The target is a DHHA1 domain-containing protein from a Flavobacteriales bacterium.

Target sequence: MNYGLSVKGVRLAAFFMERPDRVKISMRSKGLLPVDRFLSAHFDGGGHANAAGGQSTAPLPEVVARFMELLPSFIAAHPE

Starting nanobody, numbered sequentially along the chain: EVQLVESGGGLVQAGGSLRLSCVASGITLSSNGLAWYRQPPGNERDWVATILRSYTKQADSVKGRFTVSRDNAKNTLYLQMNSLEPEDTATYYCWDFNENIWGQGTLVTVSS

Modelled complex:
């Protein structure tokens, strides 16, 4: 199952894709919002500053809830 | 215009209960990722609970005490808060992740 999340005003999109053994995360951003650092710090991920992937073995609702928990602080640390 | 308006906050003694409401206008909440956050005085906003369609999850600090729910007919998100403790004192915000909108907040004060 897939779940998409766009954050207006920040130019950020995230997509969560259920797999048999994990949840995969894809993030894209514009501007100075280094989504690769967010995913590498919290979701076993990496990539490019504006296009990155991550993953977690937790169930989808837990992955999205943790993502939502961490996102406001990340956005606040990268204004503009 | 899309708006979220929280209500239901107030002063309550420890051990008490409150039910917070977040009424949406200009959007339909039924398919959106929604959350409650709280901001204790002088601190950052902390995640409290999330609802995604039928899925719910609460922060460990409130698990078993707080329940998030949604009434699609009323376009309203709820937070039922039981067994309140002084550390639950905060301004509570609802957040629609898809629209990236926060409500104005409703203050909950829990006295010992």
């Amino acid at each position: 199952m897939n779940y998409g999340l766009s954050v207006k005003g920040v130019r950020l999109a995230a997509f969560f894709m259920e797999r048999p053994d994990r949840v995969k995360i894809s993030m894209r951003s514009k501007g100075l919002l280094p989504v690769d650092r967010f995913l590498s710090a919290h979701f076993d991920g990496g990539g490019h500053a504006n296009a990155a992937g991550g993953q977690s073995t937790a169930p989808l609702p837990e992955v999205v809830a943790r993502f939502m928990e961490l996102l406001p602080s990340f956005i606040a640390a990268h204004p503009e | 215009e899309v708006q979220l308006v929280e209500s239901g906050g107030g002063l309550v003694q420890a051990g008490g209960s409150l039910r917070l409401s977040c009424v949406a206008s200009g959007i339909t909440l039924s398919s959106n990722g929604l959350a409650w956050y709280r901001q204790p005085p002088g601190n950052e906003r902390d995640w409290v609970a999330t609802i995604l369609r039928s899925y719910t999850k609460q922060a460990d600090s409130v698990k078993g005490r707080f329940t998030v729910s949604r009434d699609n007919a009323k376009n309203t998100l709820y937070l039922q808060m039981n067994s309140l403790e002084p550390e639950d004192t905060a301004t509570y915000y609802c957040w629609d992740f898809n629209e990236n909108i926060w409500g104005q907040g409703t203050l909950v004060t829990v006295s010992s």

All structures and binding effects here come from computation rather than measurement, and may be mistaken.

How does Gly33Leu + Leu52His + Phe97Leu compare with the starting design, the first incumbent? The nanobody's Gly33 (CDR1) makes a backbone hydrogen bond to target Tyr3, Leu52 (CDR2) rests on target Val64, and Phe97 (CDR3) lies against target Leu5 and Met68.

Result: The variant is predicted to impair binding, and it cannot be placed reliably on the target. A more polar residue at 52 and a smaller one at 97 may weaken the hydrophobic contact.

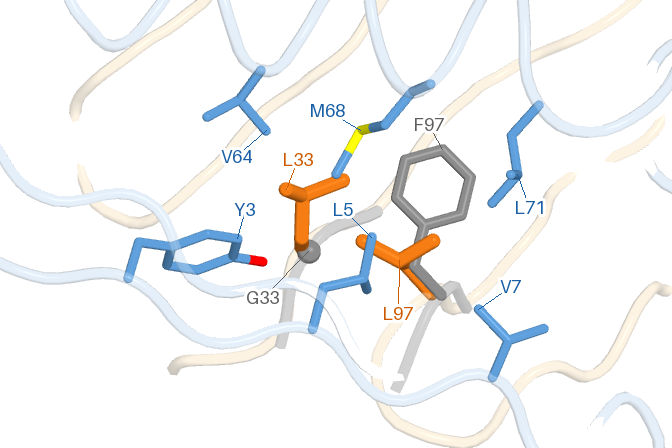
Phe97Leu and Gly33Leu overlaid on the incumbent's pose near target Tyr3, Leu5 and Met68, with old side chains gray, new ones orange and target residues blue. Dashes in these pictures mark polar contacts in a single prediction; a bond that most other predictions lack is treated as absent in the text.

What follows from Thr50Ile + Phe97Trp + Asn100Thr? Binder Thr50 (CDR2) touches target Ala65 and Met68, and Phe97 touches target Leu5 and Met68. Binder Asn100 (CDR3) meets target Val7 and hydrogen-bonds to the backbone of target Lys8.

Result: These replacements are expected to hurt. No dependable pose emerges, though the shorter threonine might miss the hydrogen bond that Asn100 makes.

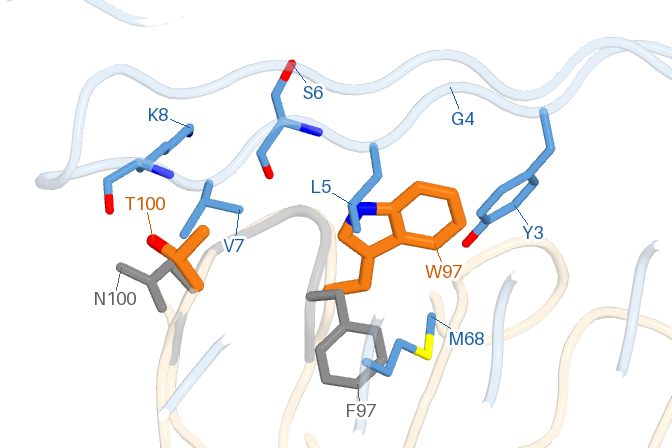
Phe97Trp and Asn100Thr overlaid on the incumbent's pose near target Val7, Lys8 and Met68.

How does Leu52Pro + Phe97Leu + Asn98Leu fare? Binder Leu52 covers target Val64, and Phe97 covers target Leu5 and Met68. In CDR3, Asn98 only grazes target Tyr3, Leu5, Ser6 and Lys8.

Result: The calculation disfavors it and leaves the binding geometry uncertain. Proline could distort CDR2, but the other replacements may be equally responsible.

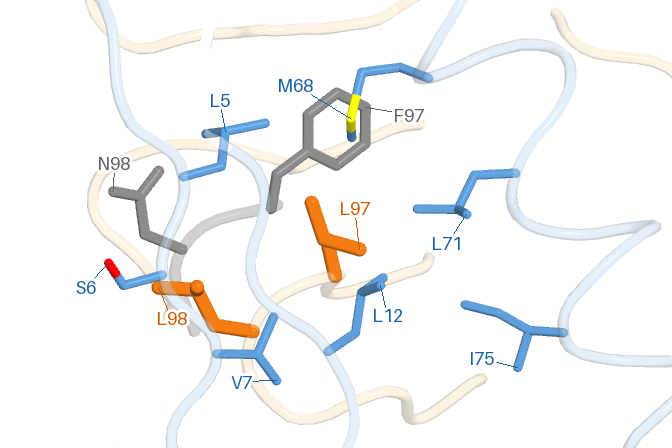
Phe97Leu and Asn98Leu near target Leu5, Val7 and Met68.

What does Phe97Tyr + Glu99Asn do? Binder Phe97 sits on target Leu5 and Met68, while Glu99, also in CDR3, forms a salt bridge with target Lys8.

Result: The pair is predicted to be damaging, with no trustworthy pose. Neutral asparagine cannot make a salt bridge, which may matter in this design.

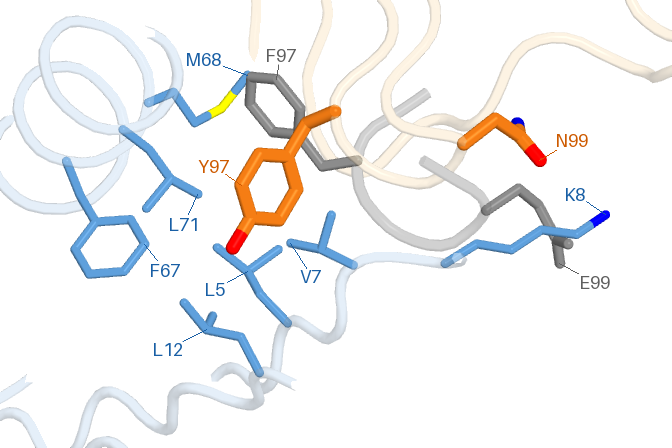
Phe97Tyr and Glu99Asn near target Leu5, Lys8 and Met68.

Where does Gly33Arg + Lys57Arg + Phe97Trp stand? Binder Gly33 bonds through its backbone to target Tyr3, Lys57 (CDR2) has no lasting target contact, and Phe97 meets target Leu5 and Met68.

Result: It is disfavored by the calculation, which finds no convincing placement. A long, charged side chain may be hard to fit where glycine has none.

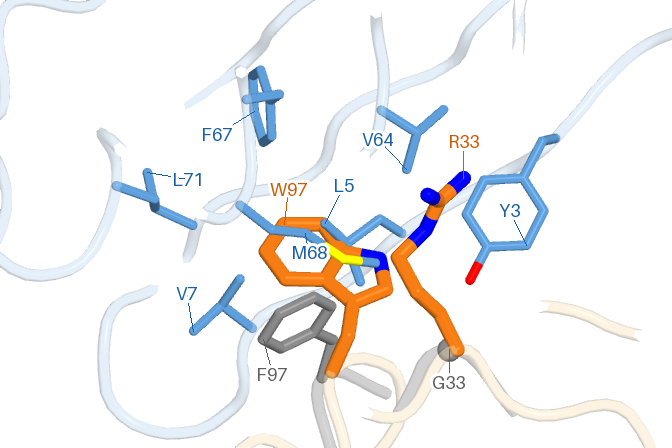
Phe97Trp and Gly33Arg overlaid on the incumbent's pose near target Tyr3, Leu5 and Met68.

What is the effect of Thr50Phe + Leu52Met + Phe97Trp? Binder Thr50 contacts target Ala65 and Met68, Leu52 contacts target Val64, and Phe97 contacts target Leu5 and Met68.

Result: Binding is predicted to be impaired, and the pose is unresolved. Enlarging both 50 and 97 might crowd the target's Met68.

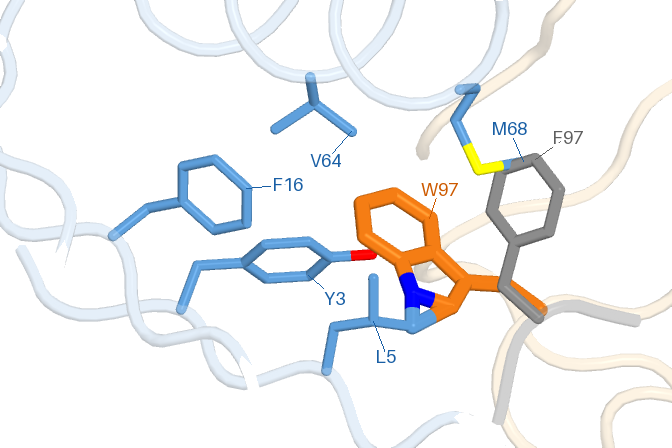
Phe97Trp near target Leu5, Val64 and Met68.

How does Gly33Asp + Trp95Phe compare? Binder Gly33 has its backbone hydrogen bond to target Tyr3, and Trp95 (CDR3) lies against Pro72 in a helical part of the target.

Result: This variant is expected to hurt and yields no reliable complex. Aspartate may bring charge too near a nonpolar surface, or the smaller ring may cover the proline less well.

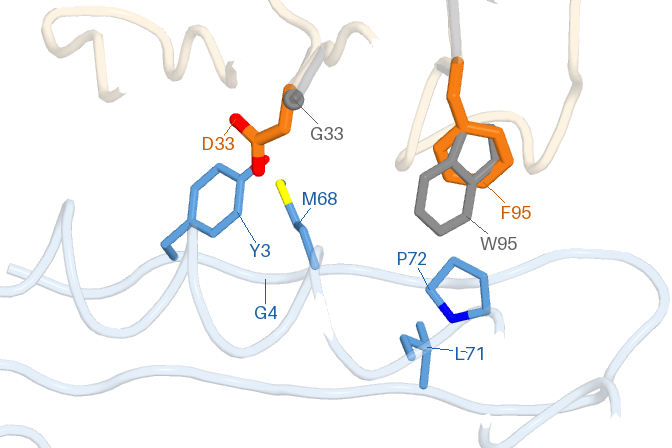
Trp95Phe and Gly33Asp overlaid on the incumbent's pose near target Tyr3, Met68 and Pro72.

What happens with Tyr55His + Asn100Phe? Binder Tyr55 (CDR2) rests on target Pro61, while Asn100 touches target Val7 and bonds to the backbone of target Lys8.

Result: The calculation disfavors the pair, again without a credible pose. A phenylalanine side chain cannot supply that hydrogen bond, and histidine offers the proline less nonpolar surface. Either could contribute.

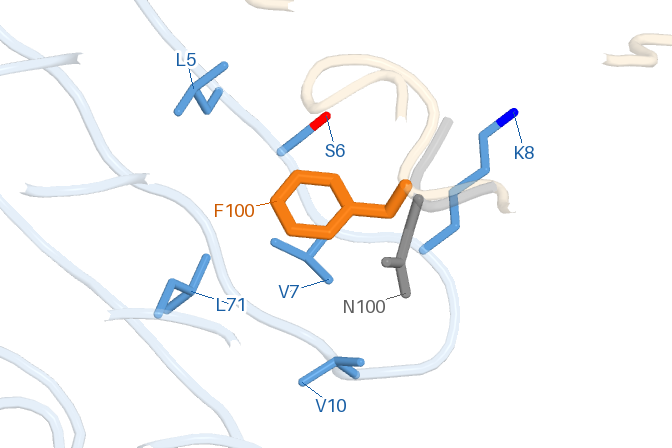
Asn100Phe near target Val7, Lys8 and Val10.

How does Leu34His + Tyr55Met + Phe97Trp fare? Binder Leu34 (CDR1) makes no consistent target contact, Tyr55 sits on target Pro61, and Phe97 sits on target Leu5 and Met68.

Result: The variant is predicted to improve binding and becomes the incumbent. The pose shifts, and Trp97 now lies among target Val7, Leu12, Ala14, Phe67, Met68 and Leu71, a hydrophobic patch where strand meets helix. Met55 contacts target Leu5 and Leu60, and His34 brushes target Met68. Binder Leu52 gains target Leu5 and Val7, Arg53 bonds to the backbone of target Ser6, and Asn100 leaves target Val7.

Filling the patch plausibly helps. However, Phe97Trp also appears in disfavored variants, so its partners or the new pose probably matter too.

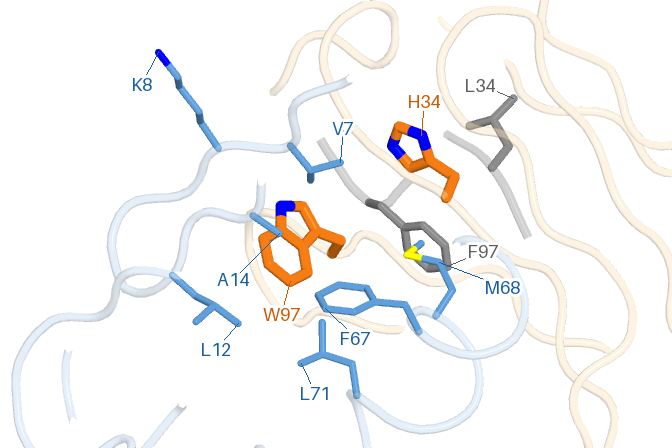
Phe97Trp and Leu34His near target Leu12, Phe67, Met68 and Leu71.

What follows from Gly33Tyr + Asn98Trp? In the new incumbent, binder Gly33 skims target Met68 and Asn98 lies against target Gly9.

Result: The pair is predicted to be severely damaging, and no reliable pose remains. One or both sites may lack room for a large ring.

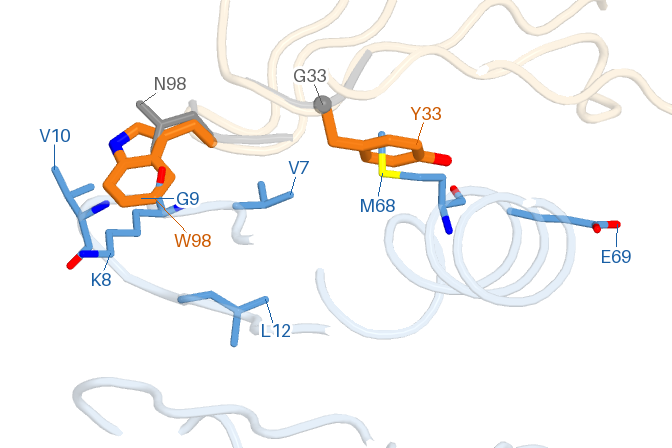
Asn98Trp and Gly33Tyr overlaid on the incumbent's pose near target Gly9, Val10 and Met68.

Where does His34Val + Asn98Met stand? Binder His34 has only a glancing contact with target Met68, and Asn98 rests on target Gly9.

Result: It is strongly disfavored by the calculation, and its placement is uncertain. Both replacements remove polar groups, but the modest contacts of the old residues do not explain so large a loss.

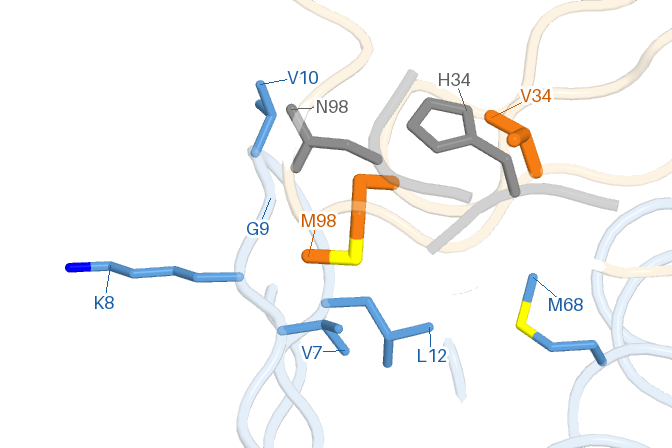
Asn98Met and His34Val near target Gly9, Leu12 and Met68.

What does Gly33Ala + Glu99Asn do? Binder Gly33 is just within reach of target Met68, and Glu99 has no persistent target contact in this pose.

Result: These replacements are expected to help, and both pass into the new incumbent. Ala33 settles against target Met68, as does binder Ala35, while Asn99 stays free. Binder Tyr37 and Arg53 lose their hydrogen bonds to the backbones of target Glu69 and Ser6, respectively, and Trp97 loses target Phe67.

A methyl group may fit at 33 where larger side chains do not. Glu99 also no longer has a salt bridge to lose, which could explain why Glu99Asn is acceptable here.

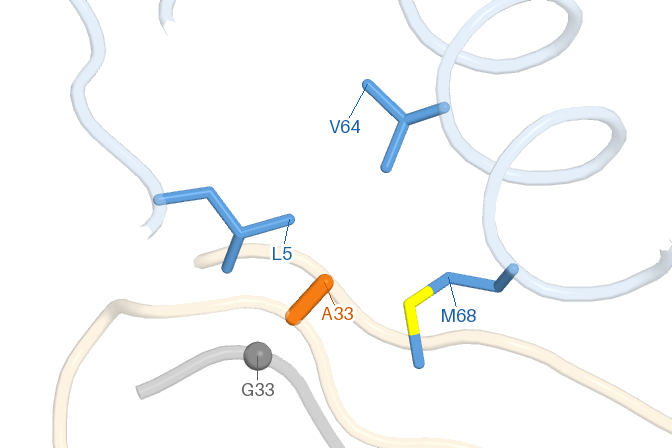
Gly33Ala near target Leu5, Val64 and Met68.

How does Thr50Arg + Arg53Ile + Lys57Tyr compare? In CDR2, Thr50 touches target Ala65 and Met68, and Arg53 grazes target Tyr3. Binder Lys57 now lies on target Glu62 and Ala65, forming a salt bridge with the glutamate.

Result: The variant is predicted to impair binding greatly and has no dependable pose. Tyrosine cannot keep the salt bridge, and arginine at 50 probably forces bulk and charge against a nonpolar helix face.

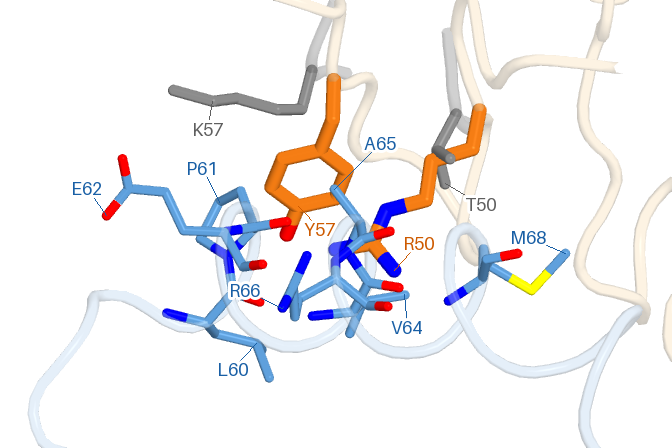
Thr50Arg and Lys57Tyr overlaid on the incumbent's pose near target Glu62, Ala65 and Met68.

What is the effect of Lys57Asn + Trp97Ile + Asn99Tyr? Binder Lys57 touches target Ala65 and pairs with target Glu62. Trp97 contacts target Val7, Leu12, Met68 and Leu71, and Asn99 has no steady partner.

Result: The combination is expected to hurt badly. Asn57 keeps the packing but not the salt bridge. Ile97 touches target Leu5, Phe67, Met68 and Leu71 but no longer reaches Val7 or Leu12, and Tyr99 meets target Lys8. Binder Ala33 bonds to target Tyr3 and Asn100 regains target Val7, while Ala35, Met55 and Trp95 lose target Met68, Leu60 and Ile75, respectively. The lost charge pair and weaker hydrophobic coverage probably outweigh the gains.

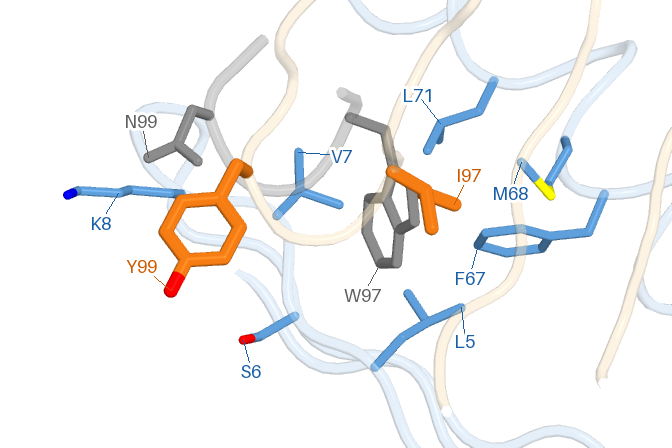
Trp97Ile and Asn99Tyr near target Lys8, Phe67, Met68 and Leu71.

How does Ser30Gly + Leu52Phe + Trp97Tyr fare? Binder Ser30 (CDR1) has no regular target contact, Leu52 rests on target Val64, and Trp97 lies on target Val7, Leu12, Met68 and Leu71.

Result: It is predicted to be highly advantageous and takes over as the incumbent. Phe52 keeps target Val64 and adds Phe16 and Leu60. Tyr97 nestles among target Leu12, Ala14, Phe67, Met68 and Leu71, while Gly30 remains without a contact. Both rings span strand and helix, which likely explains the gain, although neither is tested alone. Tyr97 appears in an earlier disfavored variant, so its value seems to depend on context.

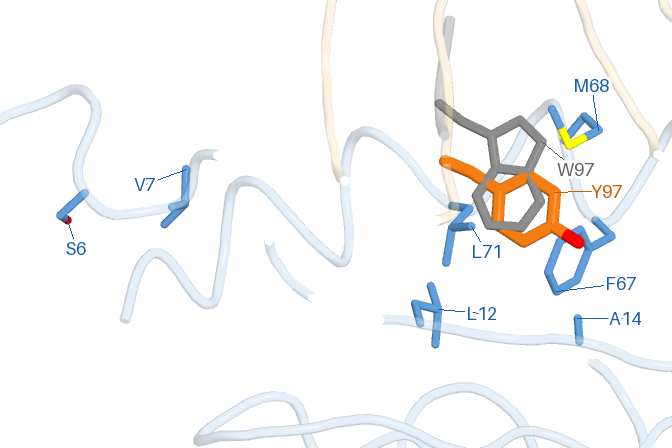
Trp97Tyr near target Leu12, Ala14, Phe67 and Leu71.

What happens with Asn98Asp + Asn99Arg? In the incumbent, binder Asn98 hydrogen-bonds to the main chain of target Leu12, including a backbone-to-backbone bond. Binder Asn99 lightly touches target Lys8 and Val10.

Result: The calculation strongly disfavors the pair. Asp98 turns to target Lys8, making a backbone hydrogen bond and a salt bridge, and Arg99 finds no stable contact. The new charge pair apparently does not compensate for losing the attachment to the target's strand.

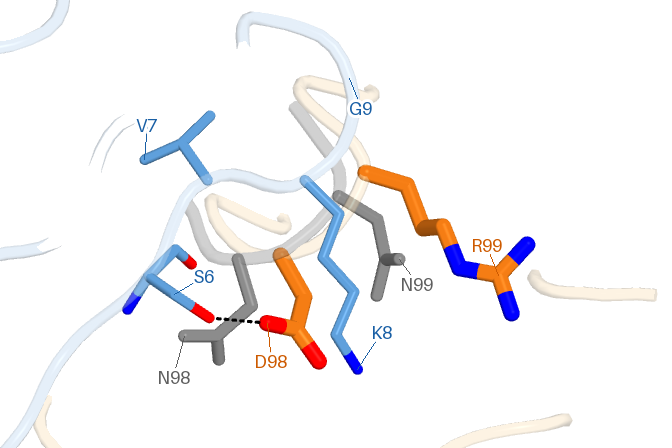
Asn98Asp and Asn99Arg near target Val7, Lys8 and Gly9, with the incumbent overlaid on the variant's pose.

The best design overall carries Ser30Gly + Gly33Ala + Leu34His + Leu52Phe + Tyr55Met + Phe97Tyr + Glu99Asn. It is predicted to bind far better than the start, and its interface is modelled with confidence.

Final sequence: EVQLVESGGGLVQAGGSLRLSCVASGITLGSNAHAWYRQPPGNERDWVATIFRSMTKQADSVKGRFTVSRDNAKNTLYLQMNSLEPEDTATYYCWDYNNNIWGQGTLVTVSS

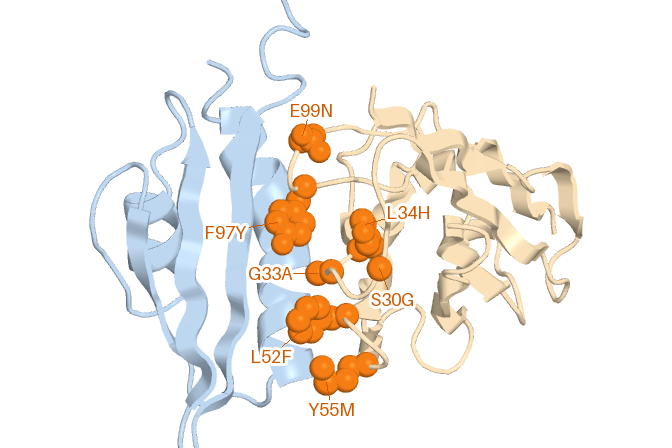
The whole final complex, with the target pale blue, the binder pale orange and side chains that differ from the start as orange spheres.

For this target, the predictions favor a binder that covers the hydrophobic helical surface around Met68 and reaches the neighboring strand residues. Aromatic rings suit binder positions 97 and 52, with tyrosine against target Leu12, Ala14, Phe67, Met68 and Leu71, and phenylalanine against target Phe16, Leu60 and Val64. Small side chains, the binder's Ala33, Ala35 and Thr50, fit close to target Met68, and binder Asn98 secures the backbone of target Leu12.

Around this core, binder Met55 covers target Leu60 and Pro61, while Trp47 and Lys57 meet target Ala65. Binder Tyr37, Trp95 and Trp102 gather around target Pro72, with Tyr37 also bonding to the backbone of target Met68.

The predictions argue against bulky or charged residues at binder positions 33 and 50, aliphatic residues at 97, and replacing Asn98. Because every variant combines replacements, these preferences are inferences about individual positions, best applied with the surrounding residues and the pose in mind.